The target is a bacterial ChrR-like protein with a cupin domain.

Target sequence: MEKPATERAKRVPGPGDLSRHTGGKNRSVLNIYATPMAPYDMDGPLQEDMSLIELSYDREKAQGAYLIRMQPGAQTVAHEHRFREEFLILEGELIESDGTVLKPGDYIVYEAGTYHNSRTEKGCLLLGIDWNFQK

Starting binder: PLDALSEEQRRAIIRAAQESLDAVQELHRELRRSGSSPEEQEDFVYLFRIAKYLREHGIEITEENVAEVAELVPPFNDQV

Folding the sequences together gives this model.
Amino acid sequence: MEKPATERAKRVPGPGDLSRHTGGKNRSVLNIYATPMAPYDMDGPLQEDMSLIELSYDREKAQGAYLIRMQPGAQTVAHEHRFREEFLILEGELIESDGTVLKPGDYIVYEAGTYHNSRTEKGCLLLGIDWNFQK
Amino acid sequence: PLDALSEEQRRAIIRAAQESLDAVQELHRELRRSGSSPEEQEDFVYLFRIAKYLREHGIEITEENVAEVAELVPPFNDQV
């Protein structure tokens, strides 16, 4: 009796109609607020005032996205970027080695060959992306 | 490339690495607590990575081997 209207409301394509859509295969979903963070080590010594989620990061290719939380007072090791590195500030503030202050919503791009370190006084949450364009 | 660390510091790190990577980790904590420069921290991380490489390949950790292997172990980006 009531099925014609509900069947029209269910005209979202079924599985056969979605055969080209990836769905859950070769895809992952992660909520950054529900995921425990790991200590930051990135093949170096453990840095206890920073923590990490390796979203899509592939350590063998040195490529992909990651989430970093820096505790108040944390400072990154100074380094040269082998590849383009980009990051978005989600929370807090980040102070770059040249004195530039980045705030939530700021997006910064470092081309390969640039050199910096970053620090935070209040704490910082950032999404980072490393681009390895080889092959 | 390891110019920011003193010769004494480098030797201490090499000796710690001969014991274990955990021993080097303790020196890292001390370095950061002491208010080290970003350049000292960079050199420390590089030396740590070289030492890790030598241990993983069963190569004796000496100043000579550190210097030889430095060409094989790139300085890694930190991710910030």
């Amino acid at each position: 009796m009531e099925k014609p209207a509900t069947e029209r409301a269910k005209r979202v394509p079924g599985p056969g109609d979605l055969s080209r859509h990836t769905g859950g295969k070769n895809r992952s979903v992660l909520n950054i607020y529900a995921t425990p963070m790991a200590p930051y080590d990135m093949d170096g010594p453990l840095q206890e005032d920073m923590s990490l989620i390796e979203l899509s990061y592939d350590r063998e290719k040195a490529q992909g996205a990651y989430l970093i939380r820096m505790q108040p007072g944390a400072q990154t090791v100074a380094h040269e970027h082998r590849f383009r590195e980009e990051f978005l500030i989600l929370e807090g503030e980040l102070i770059e080695s040249d004195g530039t202050v980045l705030k939530p919503g700021d997006y910064i791009v470092y081309e390969a060959g640039t050199y910096h370190n970053s620090r935070t006084e209040k704490g910082c949450l950032l999404l980072g992306i490393d681009w390895n364009f080889q092959k | 490339p390891l110019d920011a660390l003193s010769e004494e510091q480098r030797r201490a790190i090499i000796r710690a690495a001969q014991e274990s990577l955990d021993a080097v980790q303790e020196l890292h904590r001390e370095l950061r607590r002491s208010g080290s420069s970003p350049e000292e921290q960079e050199d420390f991380v590089y030396l740590f990575r070289i030492a890790k490489y030598l241990r993983e390949h069963g190569i004796e950790i000496t100043e000579e081997n550190v210097a030889e292997v430095a060409e094989l172990v790139p300085p890694f980006n930190d991710q910030v």

All structures and binding outcomes here are computed predictions, not measurements.

## Variant 1: H28D and R32Y

If the binder is given H28D and R32Y, it is predicted to bind far worse. On its helix 2, H28 lies against target P45 and hydrogen-bonds to the L46 backbone, while R32 engages target Q47, D49 and Q75. The variant cannot be placed reliably, so loss of these contacts is only a plausible cause.

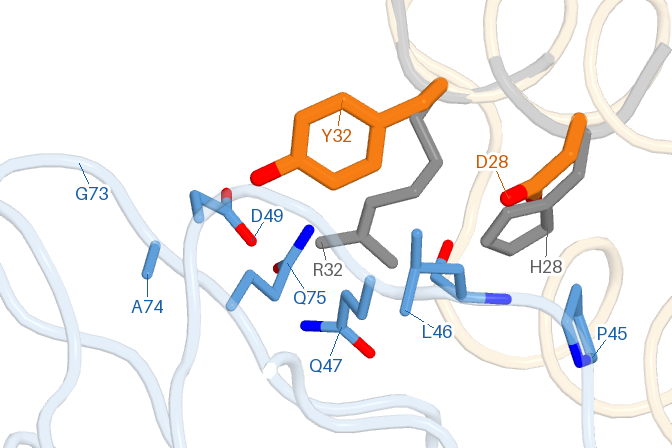
H28D and R32Y overlaid on the earlier pose near target P45, L46, D49 and Q75, with old side chains gray, new ones orange and target residues blue. In every panel, a dashed line is a polar contact in that particular model; the description keeps to bonds found in a majority of the models.

## Variant 2: F76S and Q79L

Applied to the starting binder, F76S and Q79L favor predicted binding, and this becomes the running best. Both sit in the binder's C-terminal loop, where position 76 only grazes the target either way. L79 keeps the backbone hydrogen bond to target Y40 and extends its packing from M42 and Y66 to Y40, Y57 and I68. Leucine probably suits this largely aromatic and nonpolar pocket, though its effect is not isolated.

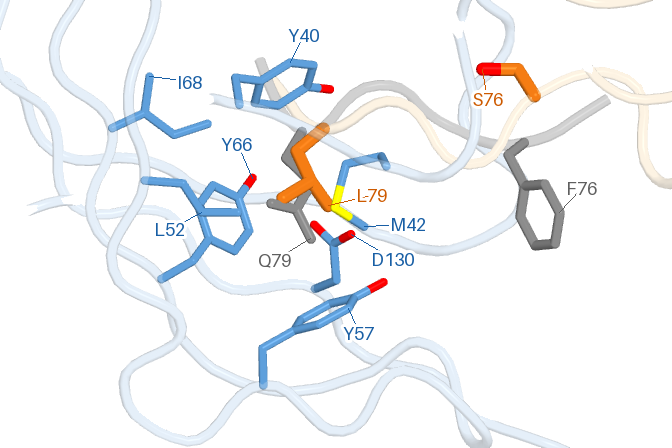
Q79L and F76S, with target Y40, M42, Y57, Y66 and I68.

## Variant 3: Q41G and F44N

With Q41G and F44N in place, predicted binding falls sharply. On binder helix 3, F44 rests on target P45, whereas asparagine finds no lasting partner. Binder position 41 makes little contact before or after, but glycine may destabilize the helix.

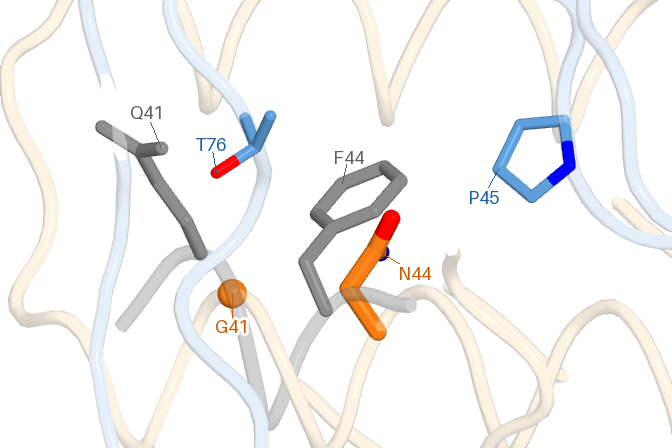
Q41G and F44N, with target P45 and T76.

## Variant 4: R32V and F48N

As for R32V and F48N, modelled binding suffers badly, and no dependable pose emerges. Binder F48 on helix 3 covers target G44 and P45, a surface that a small polar amide should suit poorly. Valine also cannot reproduce the hydrogen bond from binder R32 to the target's Q75 backbone.

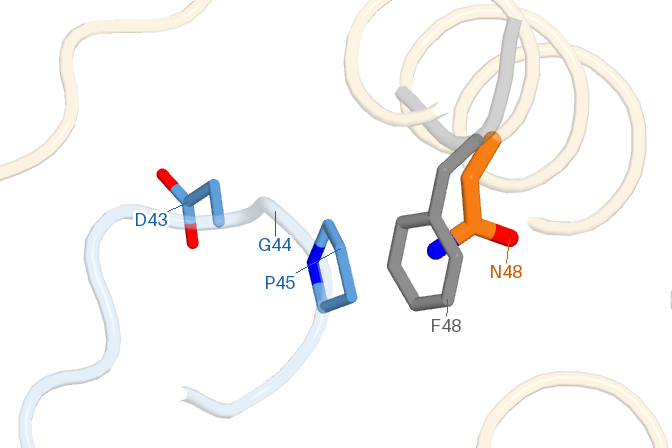
F48N overlaid on the earlier pose, with target D43, G44 and P45.

## Variant 5: F44L and L79W

Given F44L and L79W, the binder is predicted to bind worse. Tryptophan keeps leucine's pocket contacts and adds target L52 and a hydrogen bond to D130, but binder V80 loses its backbone bond to target Y66. Binder L44 only brushes target P45. Either crowding in the pocket or the missing phenyl ring could outweigh the gains.

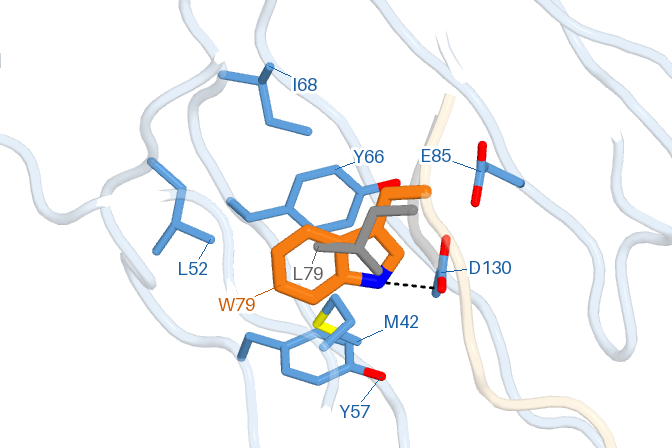
L79W, with target L52, Y57, Y66 and D130.

## Variant 6: R49V and K52I

Applied to the running best, R49V and K52I strongly disfavor predicted binding. On binder helix 3, K52 forms a salt bridge with target D43, and R49 hovers nearby. The variant's pose is uncertain, but replacing positive charges beside an aspartate with β-branched residues may hurt both attraction and helix stability.

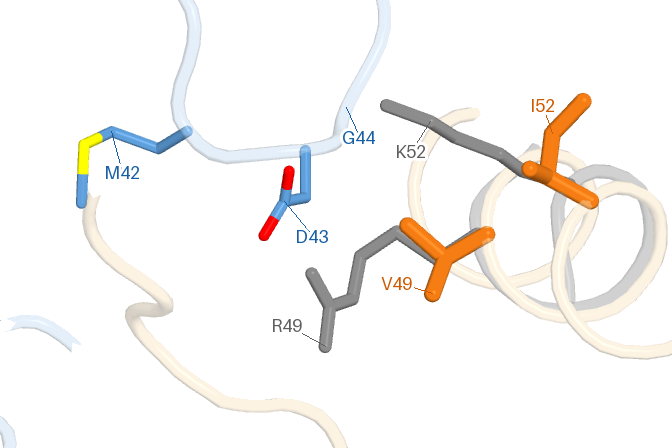
R49V and K52I overlaid on the earlier pose, with target M42, D43 and G44.

## Variant 7: Q25M and V80L

With Q25M and V80L in place, computed binding falls. On binder helix 2, methionine still lies against target P45 and L46 but lacks glutamine's hydrogen bond to the L46 backbone. The binder's terminal leucine keeps valine's backbone bonds and its packing with target I68, T76, F87 and L126, but no longer packs against Y66. Either loss could matter.

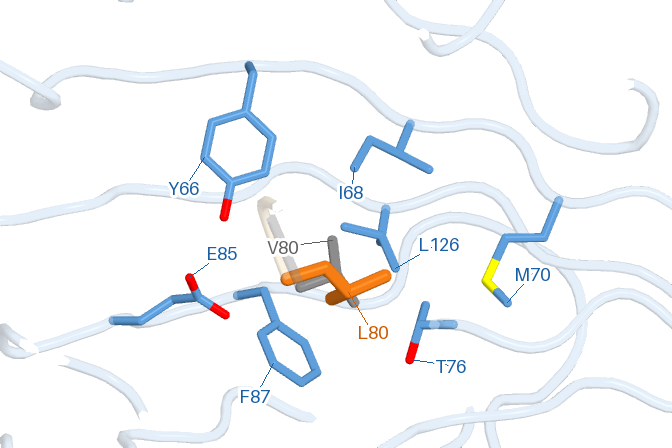
V80L, with target Y66, I68, T76, F87 and L126.

## Variant 8: R32K and S76A

In the case of R32K and S76A, predicted binding is essentially unaffected, and neither is kept. Binder K32 trades arginine's bond to the target's Q75 backbone for a salt bridge with D49, perhaps an even exchange. Alanine, like serine, merely skims target H79 and R82.

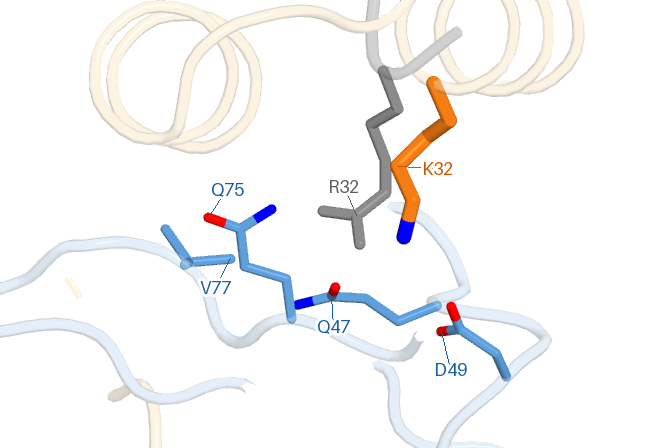
R32K, with target D49 and Q75.

## Variant 9: E42Q and L79P

If the binder receives E42Q and L79P, it is expected to bind far worse. Q42 on its helix 3 preserves glutamate's hydrogen bond to target Y115. Proline, which has no backbone NH, loses the bond to target Y40 and packs against just M42 and Y66, making it the likelier cause.

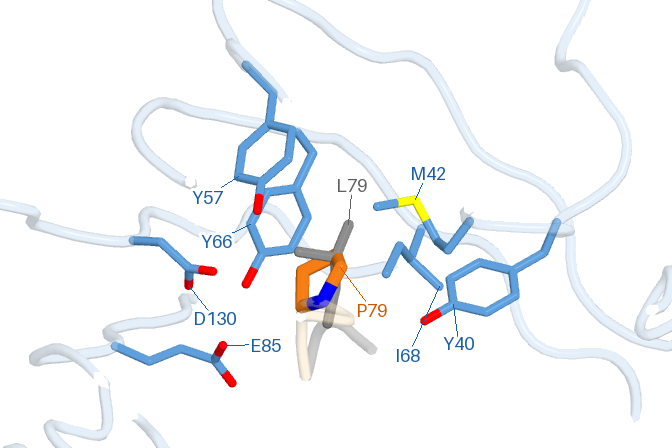
L79P, with target Y40, M42 and Y66.

## Variant 10: E42Q and L79Q

Applied to the running best, E42Q and L79Q disfavor modelled binding. Binder Q79 hydrogen-bonds to target Y57 and D130 but gives up packing with Y40, Y57 and I68, along with the backbone bond to Y40. Polar contacts seem a poor substitute here. Since variant 9 also carries E42Q, its steeper drop points to proline being less tolerated than glutamine.

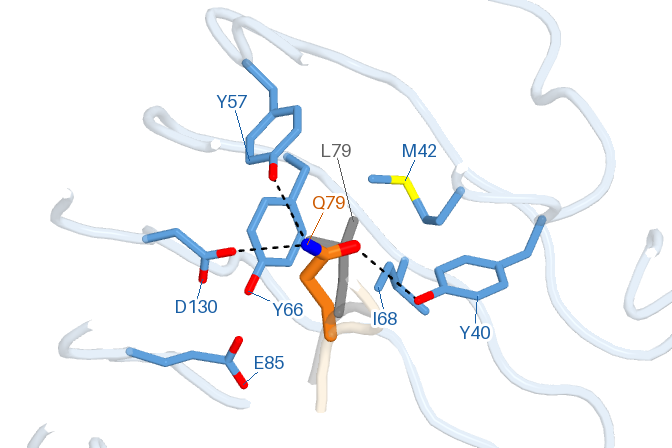
L79Q, with target Y40, Y57, I68 and D130.

## Variant 11: R32S and D78N

With R32S and D78N in place, predicted binding stays about level, and the running best stands. Serine drops the bond to target Q75, suggesting that binder R32 is dispensable. In the binder's loop, N78 exchanges a hydrogen bond to target Y40 for packing against V77 and H79. The salt bridge from binder K52 to target D43 also disappears, without evident net cost.

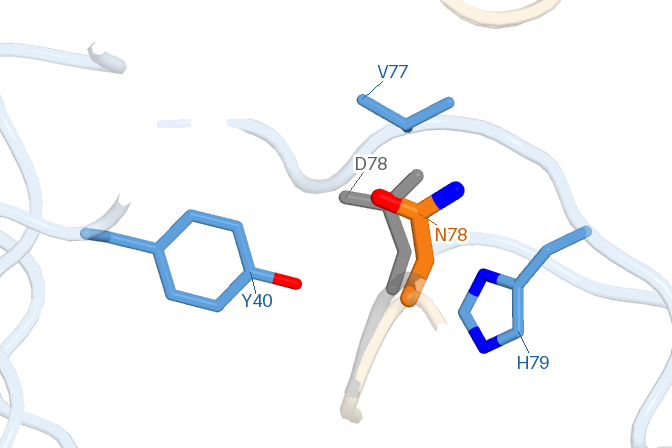
D78N, with target Y40, V77 and H79.

## Variant 12: K52L and D78L

As for K52L and D78L, computed binding suffers greatly. Binder L78 leaves target Y40 for V77 and H79, and binder L52 cannot pair with target D43. Variant 11 tolerates similar changes, so these contacts do not explain the drop. Removing lysine's charge altogether may matter, as may the loop's reduced contact with target Y40 and Y66.

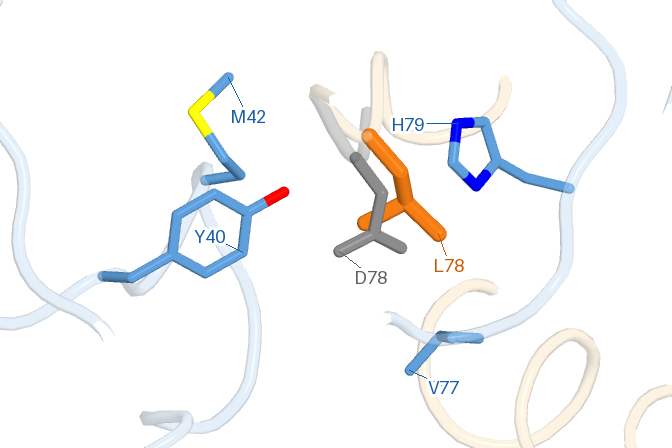
D78L, with target Y40, V77 and H79.

## Variant 13: H28W and D78Q

Given H28W and D78Q, the binder is predicted to bind far better, and both mutations join the running best. Binder W28 spans target P45 and V77, where histidine reached only P45. Binder Q78 keeps aspartate's hydrogen bond to target Y40 while also lying against V77 and H79, a combination that neither asparagine nor leucine achieves. The broader ring and the longer amide may both contribute.

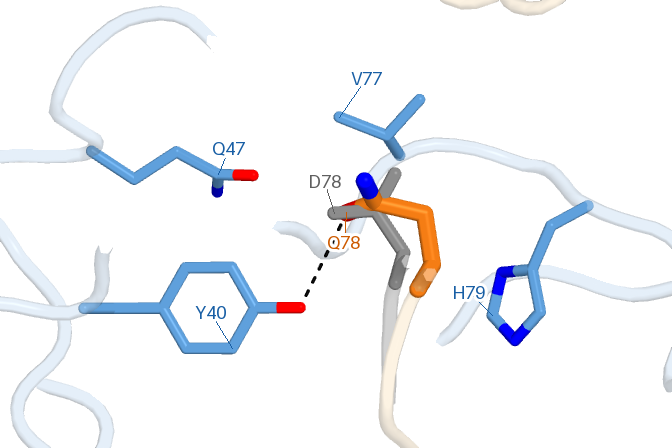
D78Q, with target Y40, Q47, V77 and H79.

## Variant 14: F44M and S76T

Applied to the new running best, F44M and S76T disfavor predicted binding. Threonine gains packing with target R82, but methionine loses phenylalanine's hold on target P45. As in variants 3 and 5, this suggests that the proline is best met by an aromatic ring.

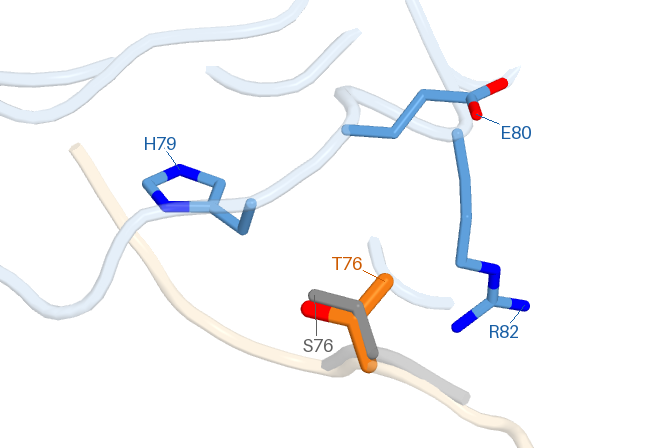
S76T, with target H79, E80 and R82.

## Variant 15: Q78D and L79Q

With Q78D and L79Q restoring the starting residues, modelled binding falls. Aspartate loses glutamine's bond to target Y40 and its packing with V77 and H79. Binder Q79 hydrogen-bonds to target Y66 and D130 but withdraws from L52, Y57 and I68. The loop's reduced packing is a plausible cause.

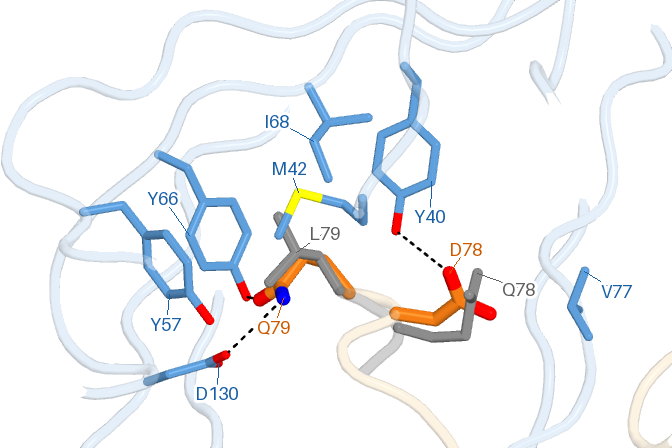
Q78D and L79Q, with target Y40, Y66, V77 and D130.

## Variant 16: R49H and V80E

In the case of R49H and V80E, predicted binding suffers severely, and the pose shifts. Binder V80 nestles among target Y66, I68, T76, F87 and L126, its backbone bonded to Y66, E85 and H116. Glutamate ends up loosely beside target R59 and E60, probably because burying its charge near E85 is costly. Binder H49 also loses arginine's packing against target D43 and G44.

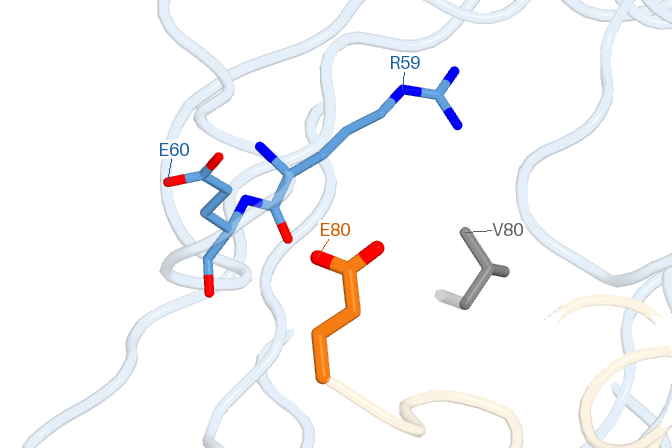
V80E near target R59 and E60, with the old binder overlaid on the new pose.

## Variant 17: E42Q and F48Y

If the binder takes E42Q and F48Y, it is expected to bind worse. Binder Q42 retains its contacts with target A78 and Y115 and adds a bond to the A78 backbone. Binder Y48 still covers target G44 and P45 but no longer D43. These modest changes do not clearly explain the result.

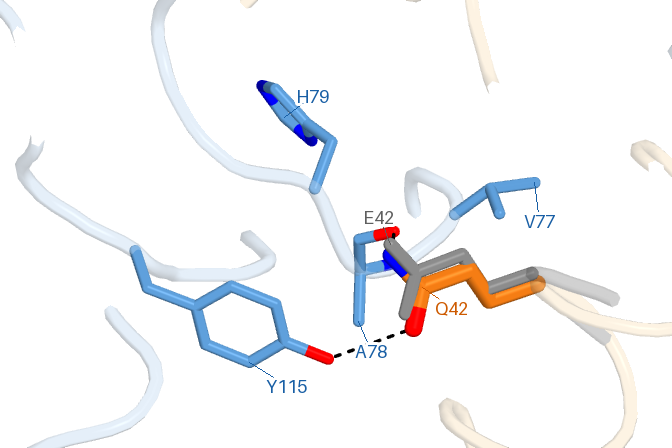
E42Q, with target A78 and Y115.

## Variant 18: R49V and L79Y

Applied to the running best, R49V and L79Y strongly disfavor computed binding. Tyrosine keeps leucine's pocket contacts and adds hydrogen bonds to target E54 and Y66. Valine, however, scarcely reaches target D43 and G44, and binder F48 and K52 also let go of D43. That loosening may be responsible, though tyrosine's bulk could contribute.

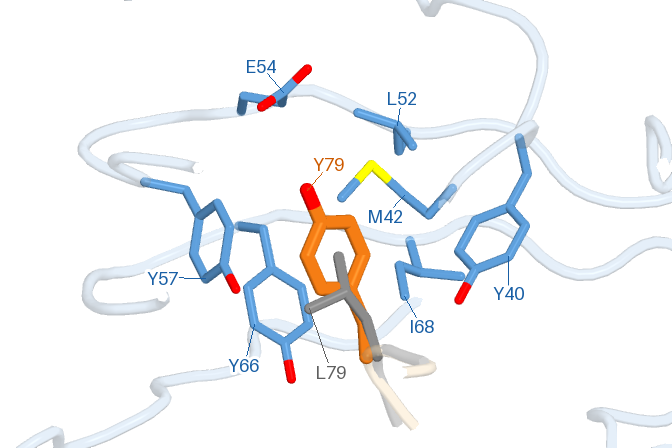
L79Y, with target Y40, E54, Y57 and Y66.

## What the predictions favor

The best design overall is variant 13, which carries H28W, F76S, D78Q and Q79L and is predicted to bind far better than the start, with a confidently modelled interface.

Final binder: PLDALSEEQRRAIIRAAQESLDAVQELWRELRRSGSSPEEQEDFVYLFRIAKYLREHGIEITEENVAEVAELVPPSNQLV

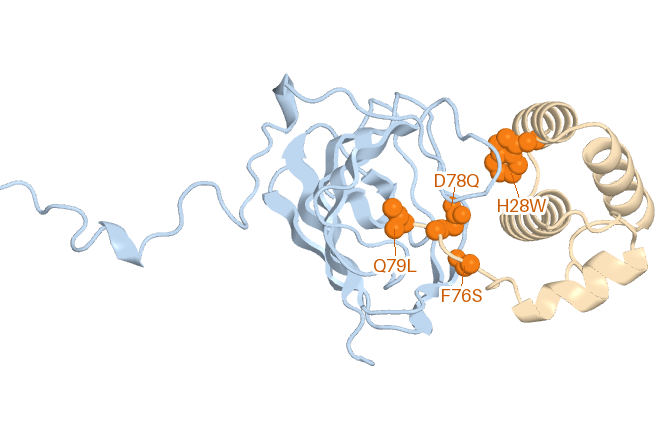
The final complex, with the target pale blue, the binder pale orange and side chains that differ from the start as orange spheres.

Because the mutations come in pairs, preferences at single positions are inferences. In the binder's C-terminal loop, the predictions favor moderately sized aliphatic side chains: L79 against target Y40, M42, Y57 and Y66, and V80 against target I68, F87 and L126. Beside them, binder Q78 supplies an amide long enough to combine hydrogen bonding with packing.

On the helices, they favor aromatic W28, F44 and F48 around target P45, Q25 bonded to the target's L46 backbone, and positive R49 and K52 near target D43. Binder E42, facing target Y115, is worth retaining, while binder positions 32 and 76 appear more tolerant.

The predictions argue against a charged side chain at binder position 80 and against proline, glutamine or bulky aromatics at 79. They also disfavor stripping the helices of those rings and positive charges, even when new contacts appear elsewhere.